# Fitting a helical minibinder to an anti-anti-sigma factor

How does a small protein grip a surface that is oily in some places and charged in others? This site on an anti-anti-sigma factor from Streptosporangiales mixes valines and proline with an arginine, an aspartate and polar loops. Covering nonpolar groups releases water, but covering polar ones is costly unless they find new partners.

Target sequence: MTLLSIAIHPFHGFCLVRLAGDLAGDTREPWARTVDGDLLGSGRSRIVVDAARLGFCDLSGLRALMASQRRAEGMGGALRLIGVQGALARLIVVAQVVDQFPPYSGLAHASSWPRPP

Starting binder: SLATQVIKFIKKIKNLPPDISRQWMGLIEEALELAYKSAKKKGSKKAKEFKELLKLARKIFKEIKKKQKQ

Computed backbone of the complex, before any changes:
């Protein structure tokens, strides 16, 4: 069994979540407790996930990301991914979820929430 | 379909900075190549579909890279 490291970096207007390790069935509960519990439970619904150091992700991990994304969207926010590579990138392509997890060029792009015109 | 998804990916990445765009082109090729190899090893009829999609994606990526001209 491998571990998931979750680092939270609050910014004005959003939270950056940096992942390292594995996001899979056995690490789904730590993910949900931190993101669904701590962040979403405290009203922080604008989330950028940096997956650059994520070593492994399976379908259970992708489903966890999607569940948290749906909840963030229900609160008026969003959950966006940057640094997508490796297993997670392959899952997004094969599971055909680019509409849910479109590519962002980096933190500045992913944290650009709606502005007055 | 997977083909529709790949086309959607291409539309989204071609307008990103060239370095990020090229990163994603590589990730998409890798995903399709692994899907093709897995399907071929299993004798799946989908192997031909994945091979043709990989060929199409490579053609499109070559054209995008040419237009990005570094």

The 70-residue binder met the site with two helices and their connecting loop. Below, positions up to 35 belong to the binder, and those from 84 upward to the target. All structures and binding effects here were computed, so however plausible, they remain unmeasured predictions.

## The ends of the interface

Round 1 combined Q5K with A35L and was predicted to boost binding. On helix 1, Q5 had rested against Q96 and V98 and hydrogen-bonded to the V97 backbone. Lysine instead bonded to the Q96 backbone and took over K8's salt bridge with D99. On helix 2, leucine reached V94, where alanine had made no lasting contact. Either could have helped, and both entered the best design so far.

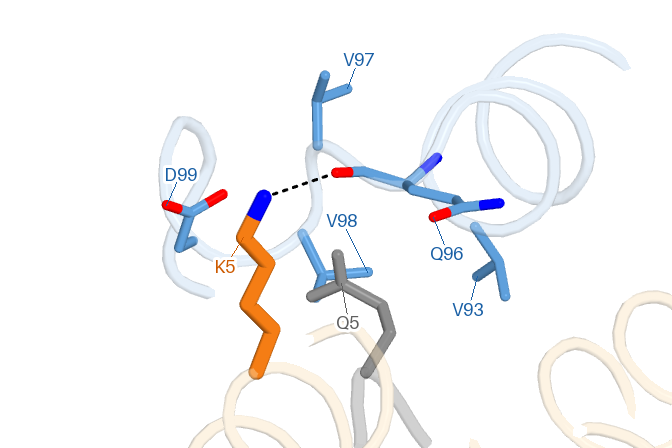
Q5K near target V93, Q96, V98 and D99, with the old side chain gray, the new one orange and target residues blue. In every panel, a dashed line is a polar contact in that particular model; the discussion ignores those that don't recur across predictions.

In round 2, I13L and A31G left the ranking essentially unchanged and were not kept. Position 13 still lay against P103, while glycine at 31 only grazed V93, which alanine had packed against.

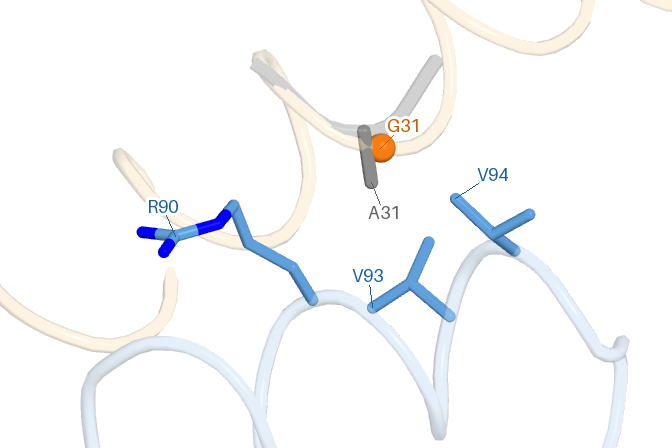
A31G beside target R90, V93 and V94.

The round 3 pair, L2F and L34E, outperformed the best design so far in silico and was carried forward. Phenylalanine offered Q96 a broader face than leucine had. Position 34, by then without steady contact, gained a salt bridge to R90 as E30 lost its own. Their contributions could not be separated.

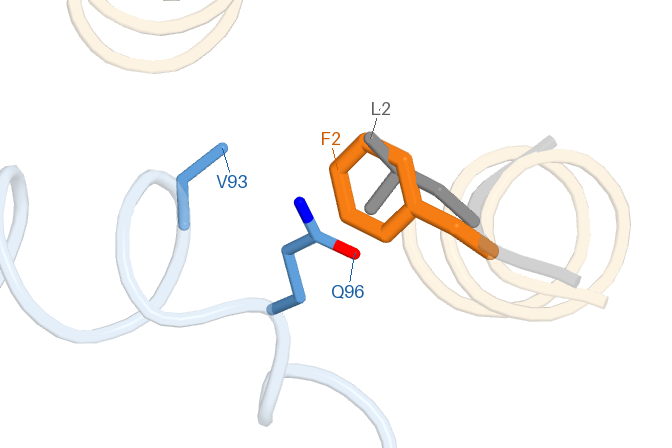
L2F with target V93 and Q96.

## Helix 1 and the loop

Round 4 brought F2N and L16F, and ranked far worse. F2 had touched Q96 and the loop's L16 had touched P103, but the variant could not be placed reliably on the target, leaving no contacts to interpret. It was dropped.

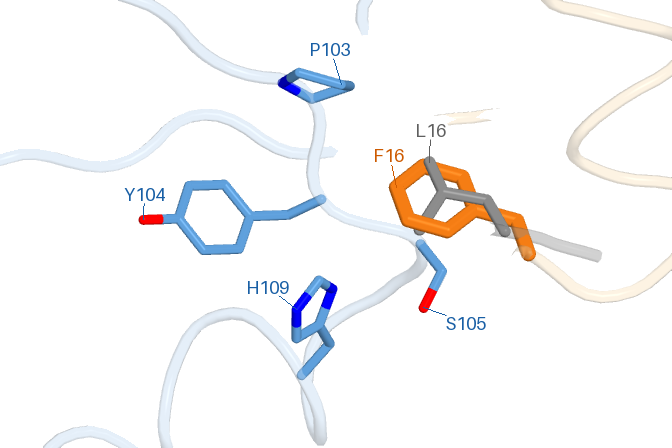
L16F near target P103, Y104, S105 and H109.

F2S, alone in round 5, was predicted to diminish binding sharply and was discarded. Serine traded packing against Q96 for a hydrogen bond to it. An exposed hydrogen bond competes with water and probably could not replace the ring's surface.

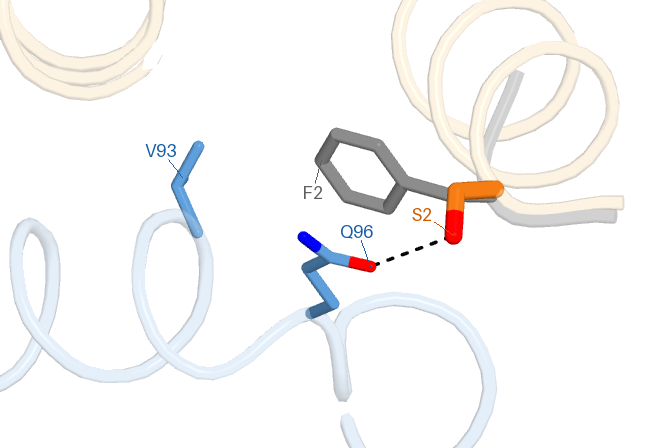
F2S with target V93 and Q96.

With F9L and I20L, round 6 underperformed badly in silico and was set aside. Leucine at 9 kept V98 and P103 but lost P102, and I13 slipped off P103. Position 20 still touched S105. Thinner packing around the prolines was a plausible cause, though neither mutation was tested alone.

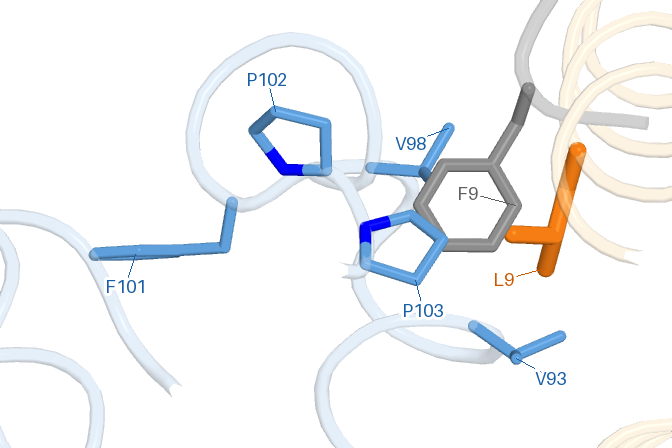
F9L among target V98, F101, P102 and P103.

## Around S105, R90 and Q96

Round 7 tried L16M and E34M, which ranked about level and were not adopted. Methionine at 16 extended from P103 to Y104 and S105, while methionine at 34 gave up the R90 salt bridge and only brushed V94. The changes may have offset each other, or both mattered little.

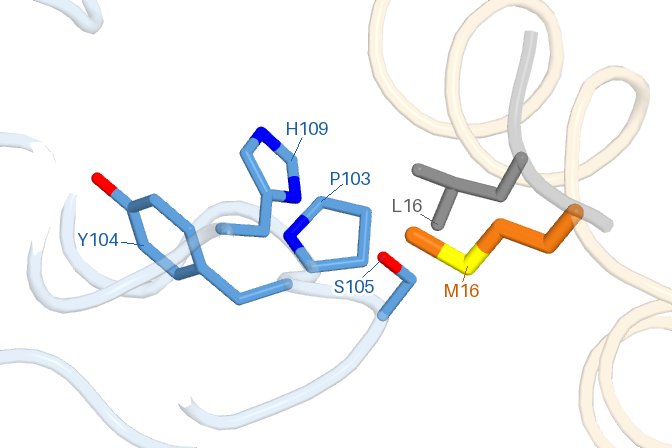
L16M alongside target P103, Y104 and S105.

P17N and E34K, in round 8, were predicted to destabilize the complex greatly and were rejected. Asparagine lost proline's contact with S105, and lysine put a positive charge near R90 in place of a salt bridge. Repulsion, a looser loop or both could have been responsible.

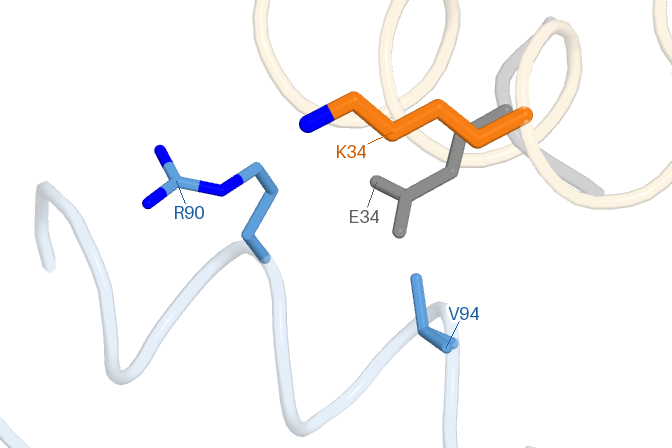
E34K beside target R90 and V94.

Round 9 tested F2E, which ranked far worse and was abandoned. Glutamate still packed against Q96, so the contacts did not explain the drop. Together with serine, it suggested that this position preferred a large nonpolar side chain.

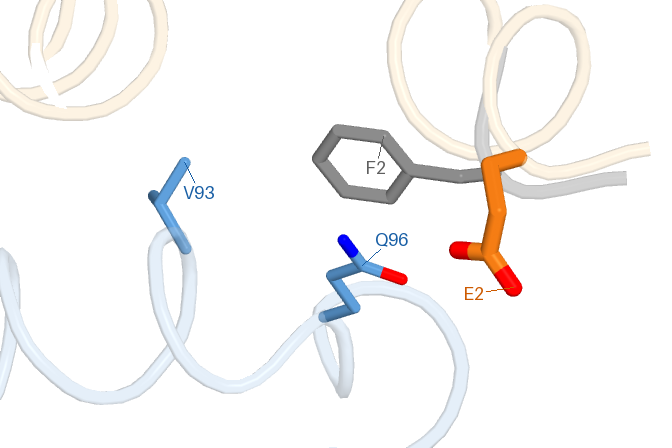
F2E with target V93 and Q96.

## Along helix 2

In round 10, I28L with E34A performed much like the best design so far, which stayed in place. Position 28 went from skimming V93 to packing against it, as L32 and L35 now did too. Alanine lost the R90 salt bridge, which again appeared dispensable, although the added packing might have compensated.

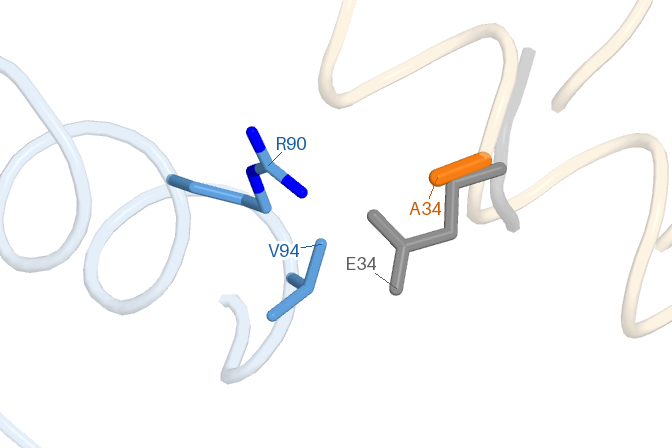
E34A beside target R90 and V94.

Round 11 introduced L27D, which was predicted to stabilize the complex and was kept. Leucine had touched only A89. Aspartate preserved that contact, hydrogen-bonded to the G86 backbone and formed a salt bridge with R90. The arginine also exchanged E34 for E30 as a partner, and Q23 settled against Q85. This lone mutation suggested that a short carboxylate suited a spot offering both a backbone amide and a positive charge.

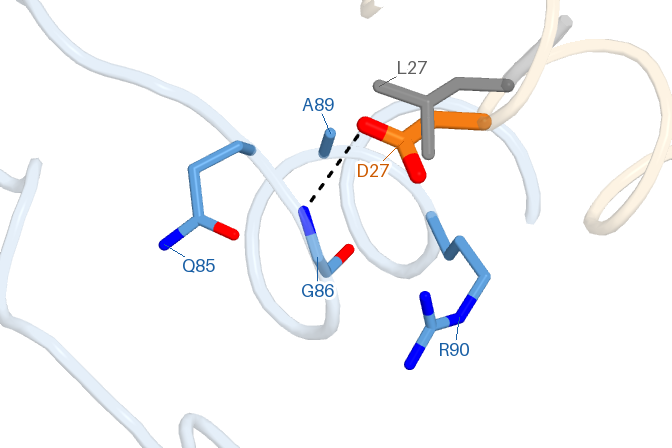
L27D among target Q85, G86, A89 and R90.

## The aromatic center

F9W and W24I together ranked far worse in round 12 and went no further. Tryptophan at 9 added I92, V93 and backbone hydrogen bonds to V98 and F101. Isoleucine at 24, however, kept only V84, losing A89 and P103, and L16, P17 and I20 also lost contacts. The smaller residue may have left a gap, or the larger may have shifted the binder.

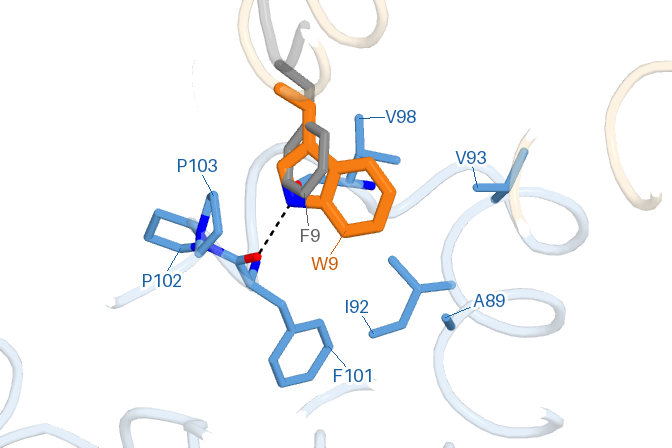
F9W among target I92, V93, V98, F101 and P103.

Round 13 paired F9Q with E30L, was predicted to diminish binding greatly, and was discarded. Glutamine retained P103 but lost V98, while leucine touched R90 without a salt bridge. Each plausibly mismatched its surroundings, putting an amide on a nonpolar patch and a hydrocarbon beside a charge.

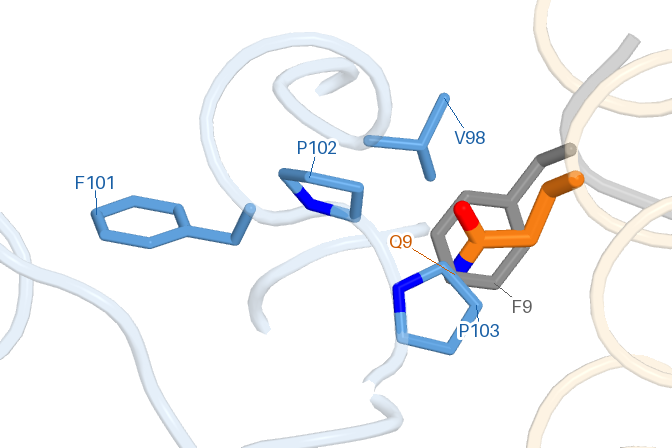
F9Q near target V98, P102 and P103.

## The loop and the face of helix 2

L16Q and L35I underperformed in silico in round 14 and were not retained. Glutamine stayed against S105 and bonded to its backbone, but left P103. Isoleucine added V93 to the existing V94 contact. Uncovering the proline may have hurt, as might isoleucine's weaker preference for helices.

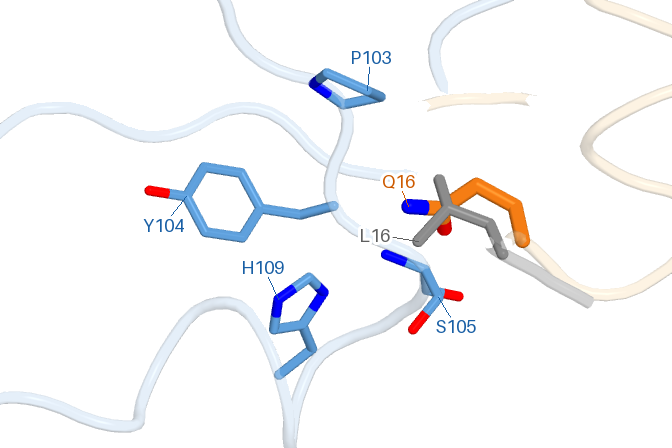
L16Q alongside target P103, Y104 and S105.

For round 15, Q23F and L32F were predicted to destabilize the complex severely, and neither was kept. The ring at 23 scarcely reached V84 and Q85, whereas glutamine had packed against Q85. The ring at 32 firmed up a marginal V93 contact. These modest shifts did not readily explain so large a loss.

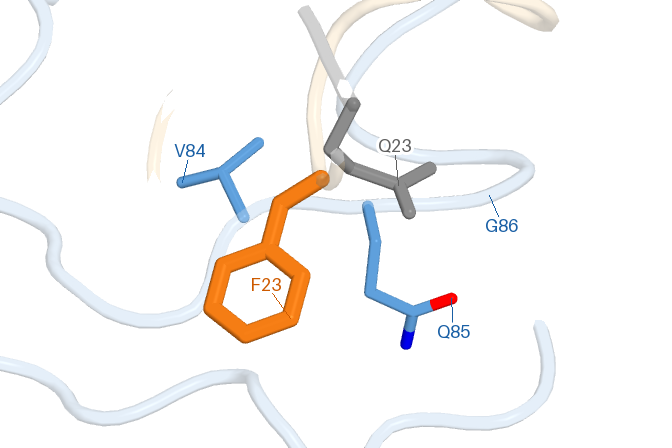
Q23F beside target V84, Q85 and G86.

Round 16 combined D27F with A31Q, ranked far worse, and was rejected. Phenylalanine lay on Q85 and A89 but forfeited the G86 hydrogen bond and R90 salt bridge. Glutamine added V94 to alanine's contacts with R90 and V93, while L35 lost V94. Lost polar pairing and crowding were both possible causes.

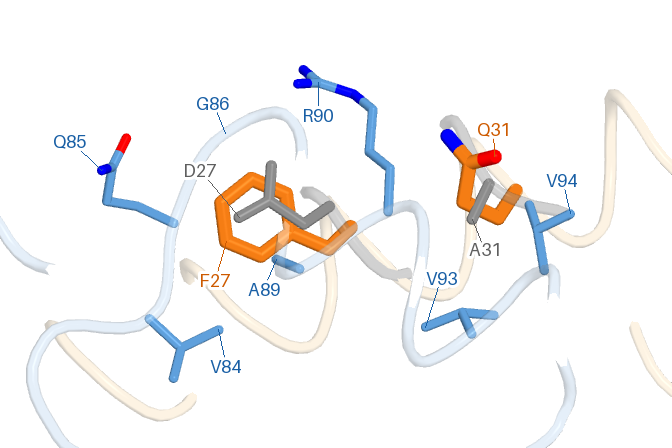
D27F and A31Q near target Q85, G86, A89, R90, V93 and V94.

## The whole interface

The best design overall came from round 11 and carried L2F, Q5K, L27D, L34E and A35L. It ranked far better than the start, with a confidently predicted interface.

Final binder: SFATKVIKFIKKIKNLPPDISRQWMGDIEEALEELYKSAKKKGSKKAKEFKELLKLARKIFKEIKKKQKQ

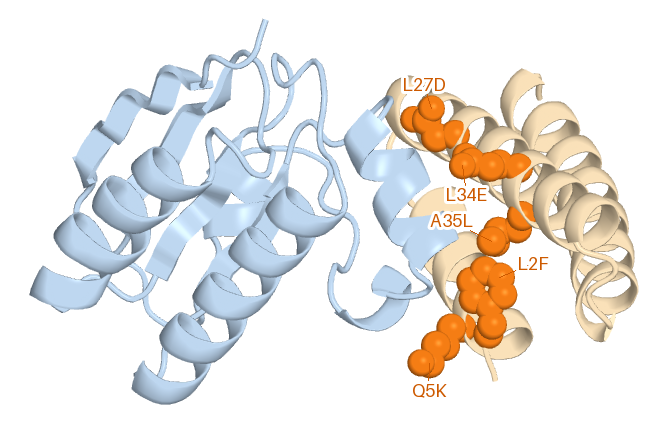
The final complex, with the target pale blue, the binder pale orange and side chains that differ from the start as orange spheres.

For this target, the predictions favor a nonpolar center with matched charges around it. Single mutations give the clearest guidance: a large nonpolar residue such as phenylalanine at binder position 2, against Q96, and aspartate at 27, meeting G86 and R90.

Paired mutations more tentatively support F9 over V98 and P103, W24 across V84, A89 and P103, and a nonpolar residue at 16 covering P103, with P17 beside S105. They also favor K5 opposite D99, E30 opposite R90, a small residue at 31 and leucine at 35 against V94. Position 34 appears tolerant of neutral side chains.

The predictions argue against serine or glutamate at 2 and, less directly, against shrinking the central aromatics, placing positive charge near R90, or trading nonpolar packing for a lone hydrogen bond.